# Fitting a minibinder to a mannose transporter subunit

How should a small protein cover a surface where oily side chains sit among charges and exposed backbone? Burying the oily groups is favorable, but every polar group that loses its water needs a new partner. That was the problem at this site on the PTS mannose transporter subunit IIAB from Lactobacillus.

The target sequence, possibly one domain of the protein, was: MAIKIVVATHGNFGKEIINSASMLVGDISKITSLSLMPGMSFEDFVNEARDSLNKNKDEQILCFVDLFGGTPSNTMTALTKEFQMNVITGLNLPMLIDAYLKIQSGETNLAKLTAEEHKTGQDSVVITNEKLEENNKNV

The starting minibinder, 87 residues long, was: SDKDKDKKVSPEEIKERKKAAKKIRDKALKLVDEKLKDGKITKDEAKKKKDDIEEDYGFFLEWIKSPNFSKKDQKLFEDMMDFVVDN

The binder presented its second and third helices to the target. Its Phe59, Phe60, Trp63 and Met80 gathered around target Phe42, while its Lys72 and Asp73 paired with target Glu82 and Arg50. A script chose the swaps, and each mutant was made from the running best and compared with it. All structures and binding outcomes here, however plausible, were computed rather than measured.

## D73W

Binder Asp73, on the third helix, formed a salt bridge with target Arg50. With tryptophan there, the mutant ranked far lower than the starting design. It could not be placed reliably on the target, so we can only infer that losing the charge, adding bulk, or both did the harm.

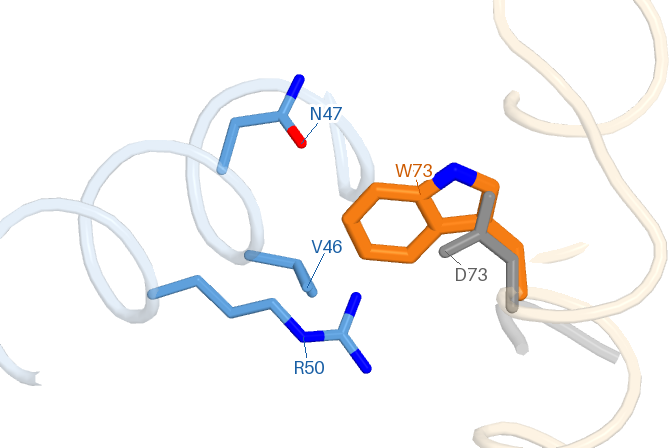
D73W is shown near target Val46, Asn47 and Arg50, with the old side chain gray, the new one orange and target residues blue. These views use one predicted model apiece and draw its polar contacts as dashes; the description keeps to bonds found in a majority of the models.

## M80Y

Two turns along, binder Met80 rested against target Phe42. Swapping it for tyrosine left the ranking about level, and methionine stayed. The ring reached target Asn74 and Thr75 as well as Phe42, and binder Asn87 met target Phe68, but binder Phe60 lost its contact. Perhaps these changes canceled out.

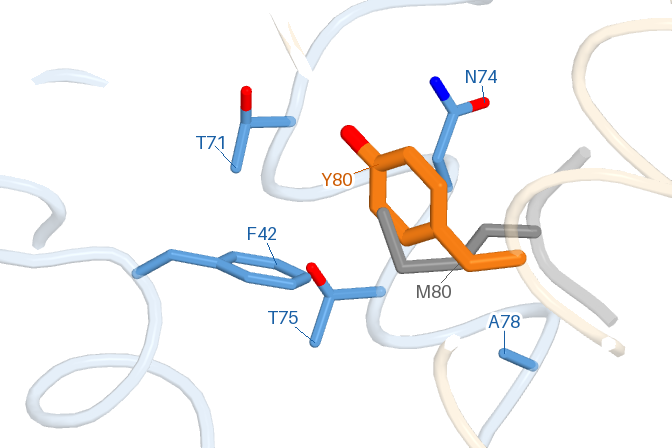
M80Y is shown with target Phe42, Thr71, Asn74, Thr75 and Ala78.

## D52H/L76V

Binder Asp52 had no lasting partner, whereas Leu76 nestled among target Val46, Ala78 and Leu79. This double mutant ranked far lower, and no dependable complex emerged. Valine may have been too short to fill the leucine's place, though the histidine could also have contributed.

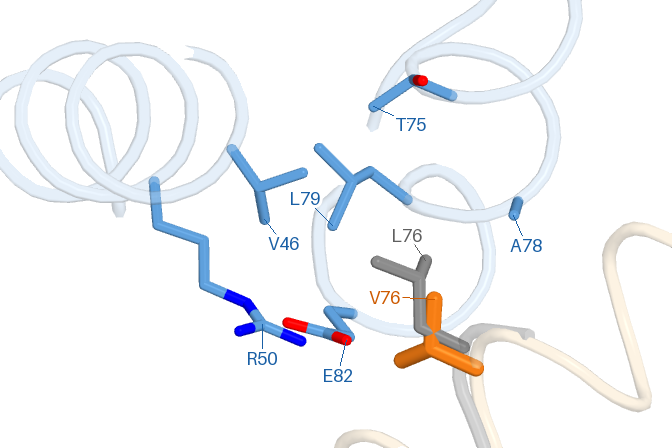
L76V is overlaid on the earlier design's pose, near target Val46, Ala78 and Leu79.

## E55K

On the binder's second helix, Glu55 made no consistent contact with the target. Reversing its charge gave a mutant that ranked higher and became the running best. Lys55 formed a hydrogen bond to target Thr71, suggesting that a long side chain tipped with a donor suited this polar edge.

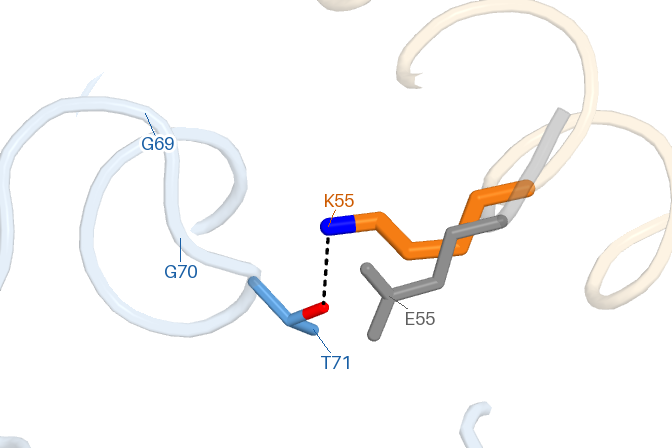
E55K is shown beside target Gly69, Gly70 and Thr71.

## D56E/F60L

Binder Asp56 only grazed target Asn74, and binder Phe60 leaned on target Phe42. Together these swaps ranked higher, and both were carried forward.

Glu56 now hydrogen-bonded to target Asn74, while Leu60 had no regular partner. Elsewhere, binder Phe77 met target Phe42, and binder Met80 met target Thr75. Glutamate's extra methylene plausibly supplied the reach for the new bond, but neither swap was tested alone.

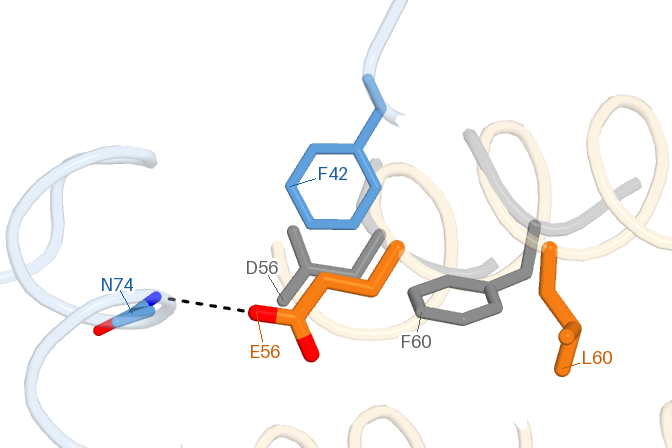
D56E and F60L are shown with target Phe42 and Asn74.

## N68R

Asn68, in the loop between the binder's contacting helices, brushed target Glu43. An arginine there ranked lower and was dropped. Despite its complementary charge, it also just brushed the glutamate and formed no salt bridge. The contacts did not explain the decline.

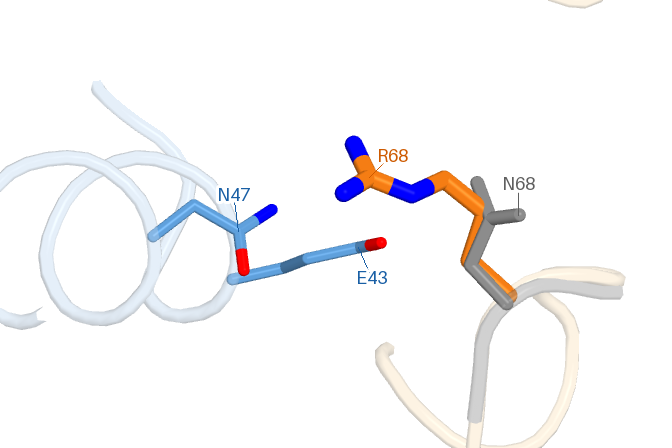
N68R is shown near target Glu43 and Asn47.

## F59A

Binder Phe59 laid its ring against target Phe42. Cut back to alanine, the design ranked far lower. The remaining methyl group hardly reached that partner, and binder Lys55, Glu56 and Trp63 lost their hydrogen bonds to target Thr71, Asn74 and Glu43, respectively. The ring had probably helped seat the whole helix.

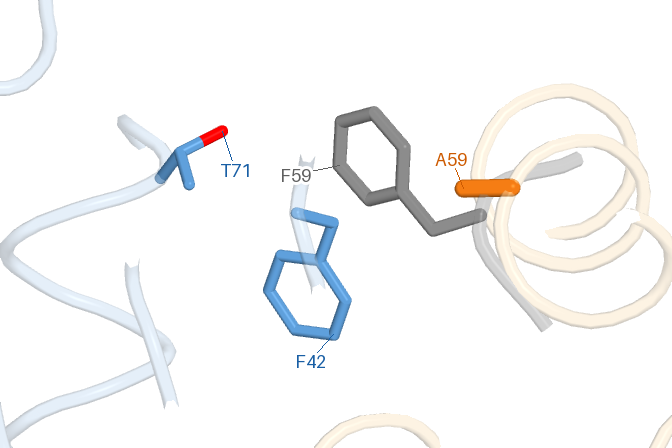
F59A is shown with target Phe42 and Thr71.

## N68P/K72N

Binder Asn68 made only its glancing contact, but Lys72 lay along target Arg50 and Glu82, forming a salt bridge to the latter despite the nearby positive charge. The mutant ranked far lower, with no trustworthy binding geometry. Asparagine could not supply that bridge, and proline might have distorted the loop; either could have been responsible.

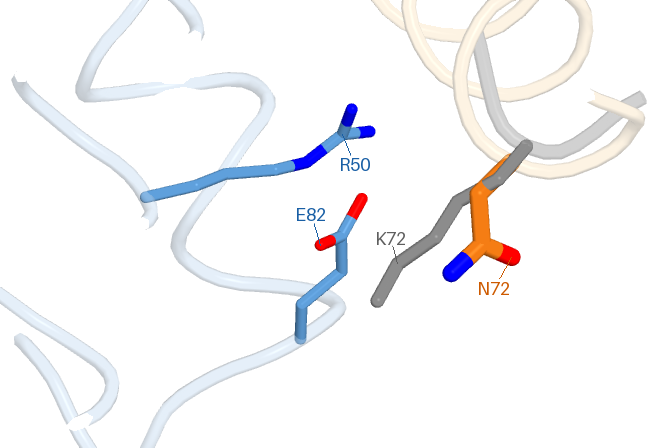
K72N is shown beside target Arg50 and Glu82.

## W63Y/L76M

Binder Trp63 covered target Phe42, Glu43 and Val46 and hydrogen-bonded to the glutamate, while binder Leu76 sat against target Val46, Ala78 and Leu79. Tyrosine and methionine in their places ranked far lower and left the pose uncertain. Both swaps preserved the general chemistry, so exact shape may have mattered at one or both positions.

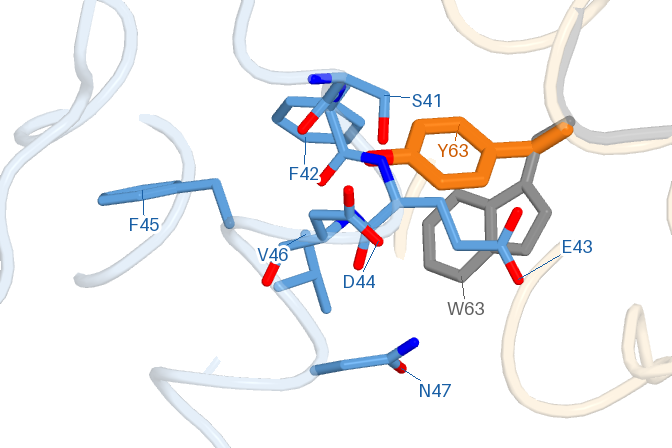
W63Y is overlaid on the earlier design's pose, with target residues including Phe42, Glu43 and Val46.

## D73Y/F83L

Binder Asp73 paired with target Arg50, and the binder's Phe83 pressed against target Phe68 and Thr77. This mutant ranked far lower and had no convincing placement. The result echoed the earlier aromatic swap at position 73, although shrinking the phenylalanine may have carried its own cost.

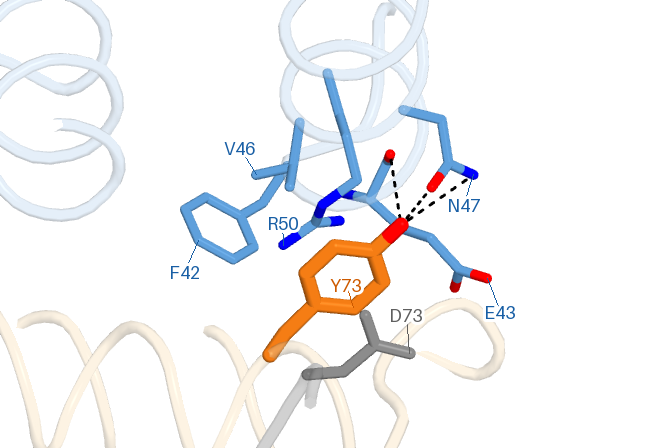
D73Y is shown among target residues including Val46, Asn47 and Arg50.

## W63F/D79A

Binder Trp63 spanned target Phe42, Glu43 and Val46, while binder Asp79 formed a salt bridge with target Lys81. With both swapped, the design ranked far lower, and its position on the target was unresolved. Phenylalanine lacks the indole's breadth and its hydrogen-bond donor, a possible cause that this pair could not separate from the loss of the aspartate.

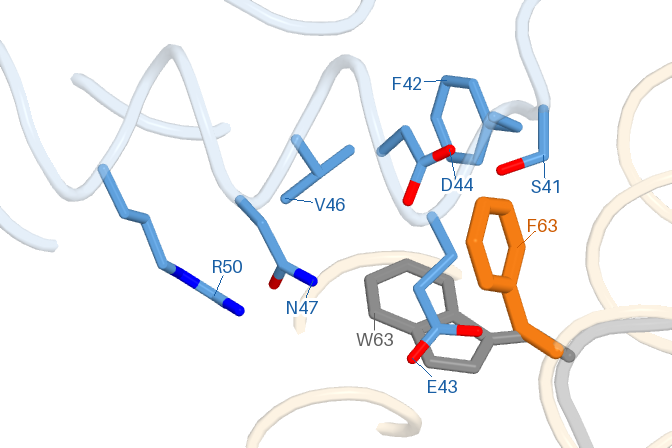
W63F is overlaid on the earlier design's pose, near target Phe42, Glu43 and Val46.

## K72R/D79A

Here both binder residues held salt bridges, Lys72 to target Glu82 and Asp79 to target Lys81. The mutant ranked lower, leaving the running best unchanged.

Arg72 kept its bridge and added a hydrogen bond to target Arg50 involving backbone. Ala79 touched target Ala78 and Lys81 but could offer the lysine no countercharge. In this design, that loss may have outweighed the gains.

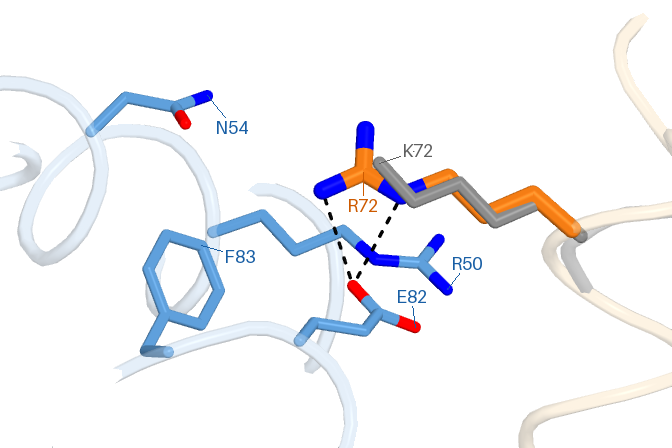
K72R is shown with target Arg50, Asn54, Glu82 and Phe83.

## L60F/K72R

Binder Leu60 had no persistent target contact, and binder Lys72 still bridged to target Glu82. Restoring phenylalanine while introducing arginine produced a mutant that ranked higher and took over as the running best.

Phe60 returned to target Phe42, and Arg72 preserved the bridge. Binder Phe59, Met80 and Phe83 gained contacts with target Thr71, Ala78 and Asn74, respectively, while binder Lys55 lost its hydrogen bond and Phe77 its packing. Renewed aromatic contact may have helped, which would suggest that F60L had merely accompanied a useful D56E, though the credit here remained shared.

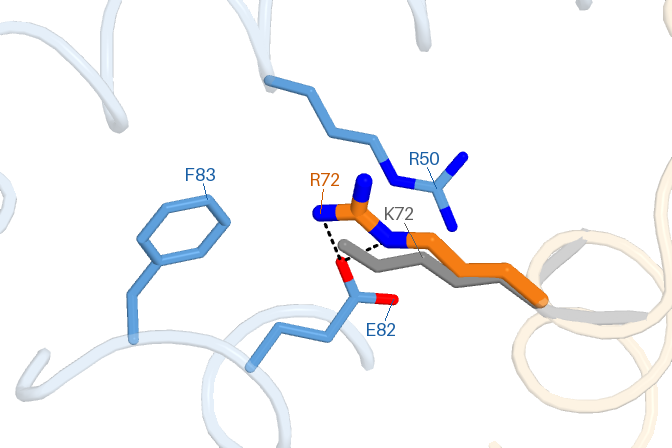
K72R is shown beside target Arg50, Glu82 and Phe83.

## R72W/D79V

Binder Arg72 lay against target Arg50 and paired with Glu82, and binder Asp79 now rested on target Ala78. Making both hydrophobic sent the mutant far lower in rank, without a reliable model of the complex. One possible reason was that tryptophan put uncharged bulk where the target presented two charges.

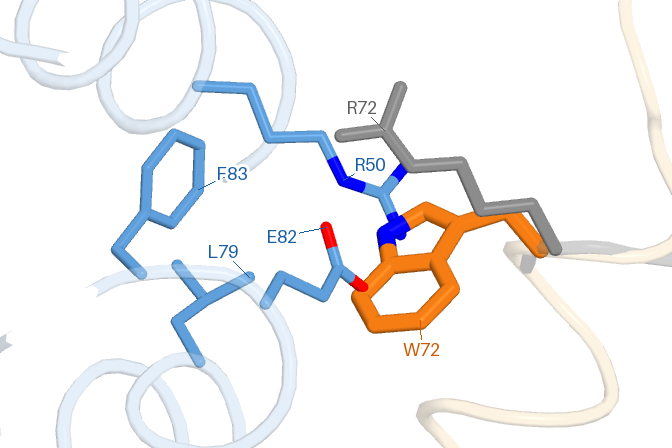
R72W is overlaid on the earlier design's pose, with target Arg50, Leu79, Glu82 and Phe83.

## F59H

By now binder Phe59 touched both Phe42 and Thr71 on the target. Histidine ranked higher and was kept.

It held both contacts, while binder Lys55 hydrogen-bonded to the backbone of target Gly69 and binder Glu56 to target Thr71. Binder Asp79 also regained target Lys81, though binder Phe83 left target Asn74. A smaller, polar ring seemed to suit this boundary, preserving flat packing while letting its neighbors form hydrogen bonds.

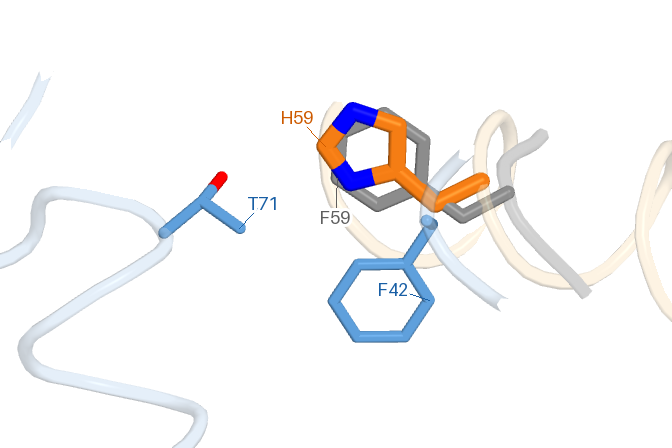
F59H is shown with target Phe42 and Thr71.

## D52N/D79A

Binder Asp52 scarcely reached target Gly69, and binder Asp79 contacted target Ala78 and Lys81. Removing both charges gave a higher-ranking mutant, the new running best.

Asn52 hydrogen-bonded to the target's Gly69 backbone and Asn74, and binder Glu56 settled against that same asparagine. Ala79 retained only target Ala78. Unlike a carboxylate, an amide can donate hydrogen bonds, which plausibly helped. D79A had now appeared in both higher- and lower-ranking pairs, so its own effect remained unknown.

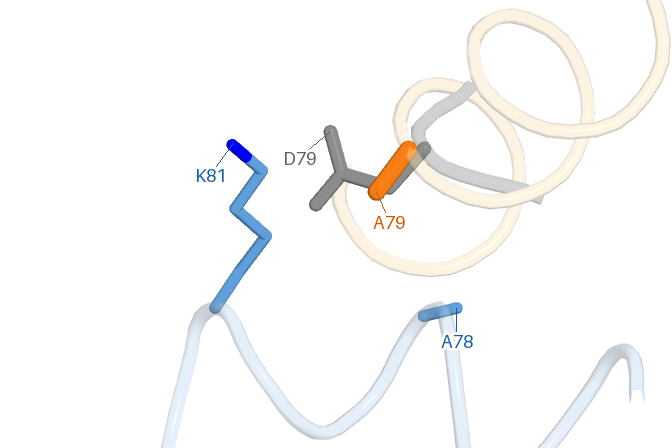
D79A is shown beside target Ala78 and Lys81.

## H59M

Binder His59 sat against target Phe42 and Thr71. With methionine there, the mutant ranked far lower. The new side chain touched the same partners, binder Glu56 stopped packing against target Thr71, and binder Met80 gained target Phe42. Such modest changes hardly explained the size of the fall, though a flexible chain may have been a poor substitute for a rigid ring.

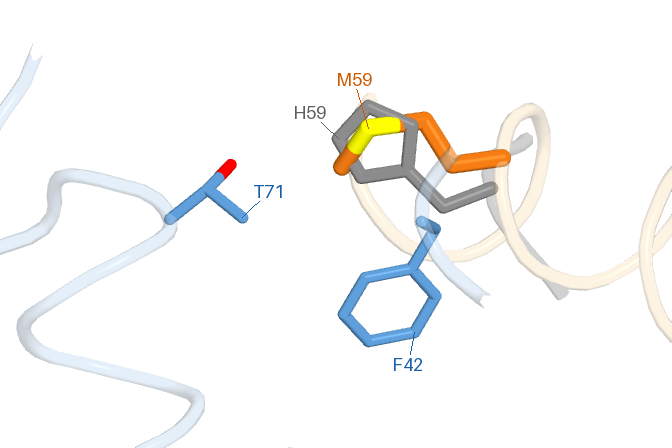
H59M is shown with target Phe42 and Thr71.

## E56S/R72N

Binder Glu56 hydrogen-bonded to target Thr71 and Asn74, while binder Arg72 engaged target Arg50 and Glu82. Shortening both left the design ranking far lower. Ser56 and Asn72 made only marginal contact, and a new hydrogen bond from binder His59 to target Thr71 evidently did not compensate. Lost reach and charge were likely causes, in unknown proportions.

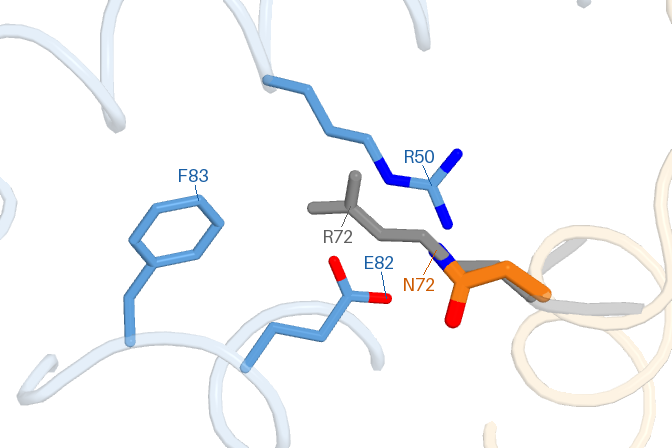
R72N is shown near target Arg50, Glu82 and Phe83.

## H59Q/L76I

Binder His59 contacted target Phe42 and Thr71, and binder Leu76 spanned target Val46, Ala78 and Leu79. The mutant ranked far lower and was set aside.

Gln59 still touched target Phe42 and hydrogen-bonded to Thr71, but Ile76 retained only target Leu79. Binder Glu56 and Phe60 also lost packing. Either the missing ring or isoleucine's branch near the backbone could have spoiled the fit.

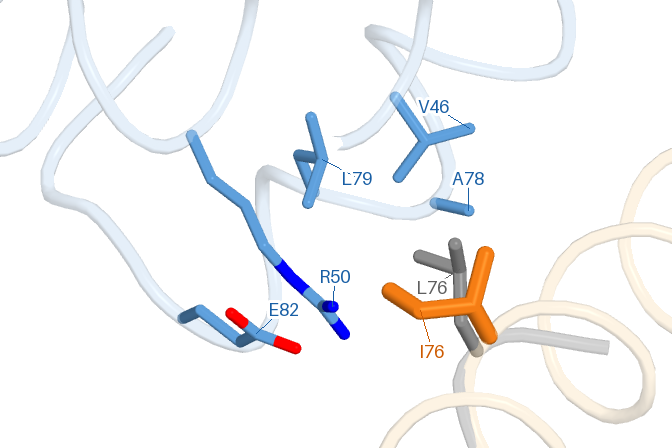
L76I is shown among target Val46, Arg50, Ala78, Leu79 and Glu82.

## D52N/E55K/D56E/F59H/K72R/D79A

The overall best design carried these six swaps, with its original Phe60 restored. It ranked far higher than the start, and its interface was predicted with confidence.

Its sequence was: SDKDKDKKVSPEEIKERKKAAKKIRDKALKLVDEKLKDGKITKDEAKKKKDNIEKEYGHFLEWIKSPNFSKRDQKLFEAMMDFVVDN

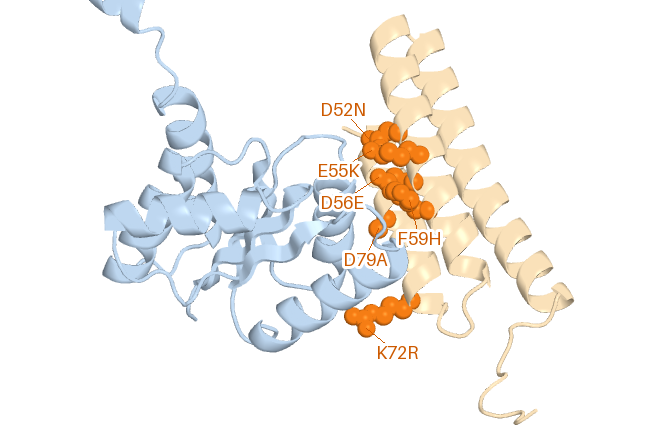
The whole final complex is shown with the target pale blue, the binder pale orange and the side chains that differ from the start as orange spheres.

So what did this target want? The predictions favored a hydrophobic center, with binder Phe60 and Trp63 on target Phe42, binder Leu76 among target Val46, Ala78 and Leu79, and binder Phe83 on target Phe68 and Thr77. Binder position 80 accepted methionine or tyrosine. Position 59 did best with a ring, histidine above phenylalanine.

Around that center, they favored polar side chains able to reach their partners. Binder Asn52, Lys55 and Glu56 supplied hydrogen bonds to target Gly69, Thr71 and Asn74. At the other end, a long positive side chain at binder position 72 paired with target Glu82, and binder Asp73 with target Arg50.

The predictions argued against removing the ring at binder position 59, putting arginine at 68, or trading the charges at 72 and 73 for neutral side chains. They also discouraged shortening binder Glu56 or reshaping its Trp63, Leu76 and Phe83, although that evidence, like the evidence at position 72, came only from paired swaps.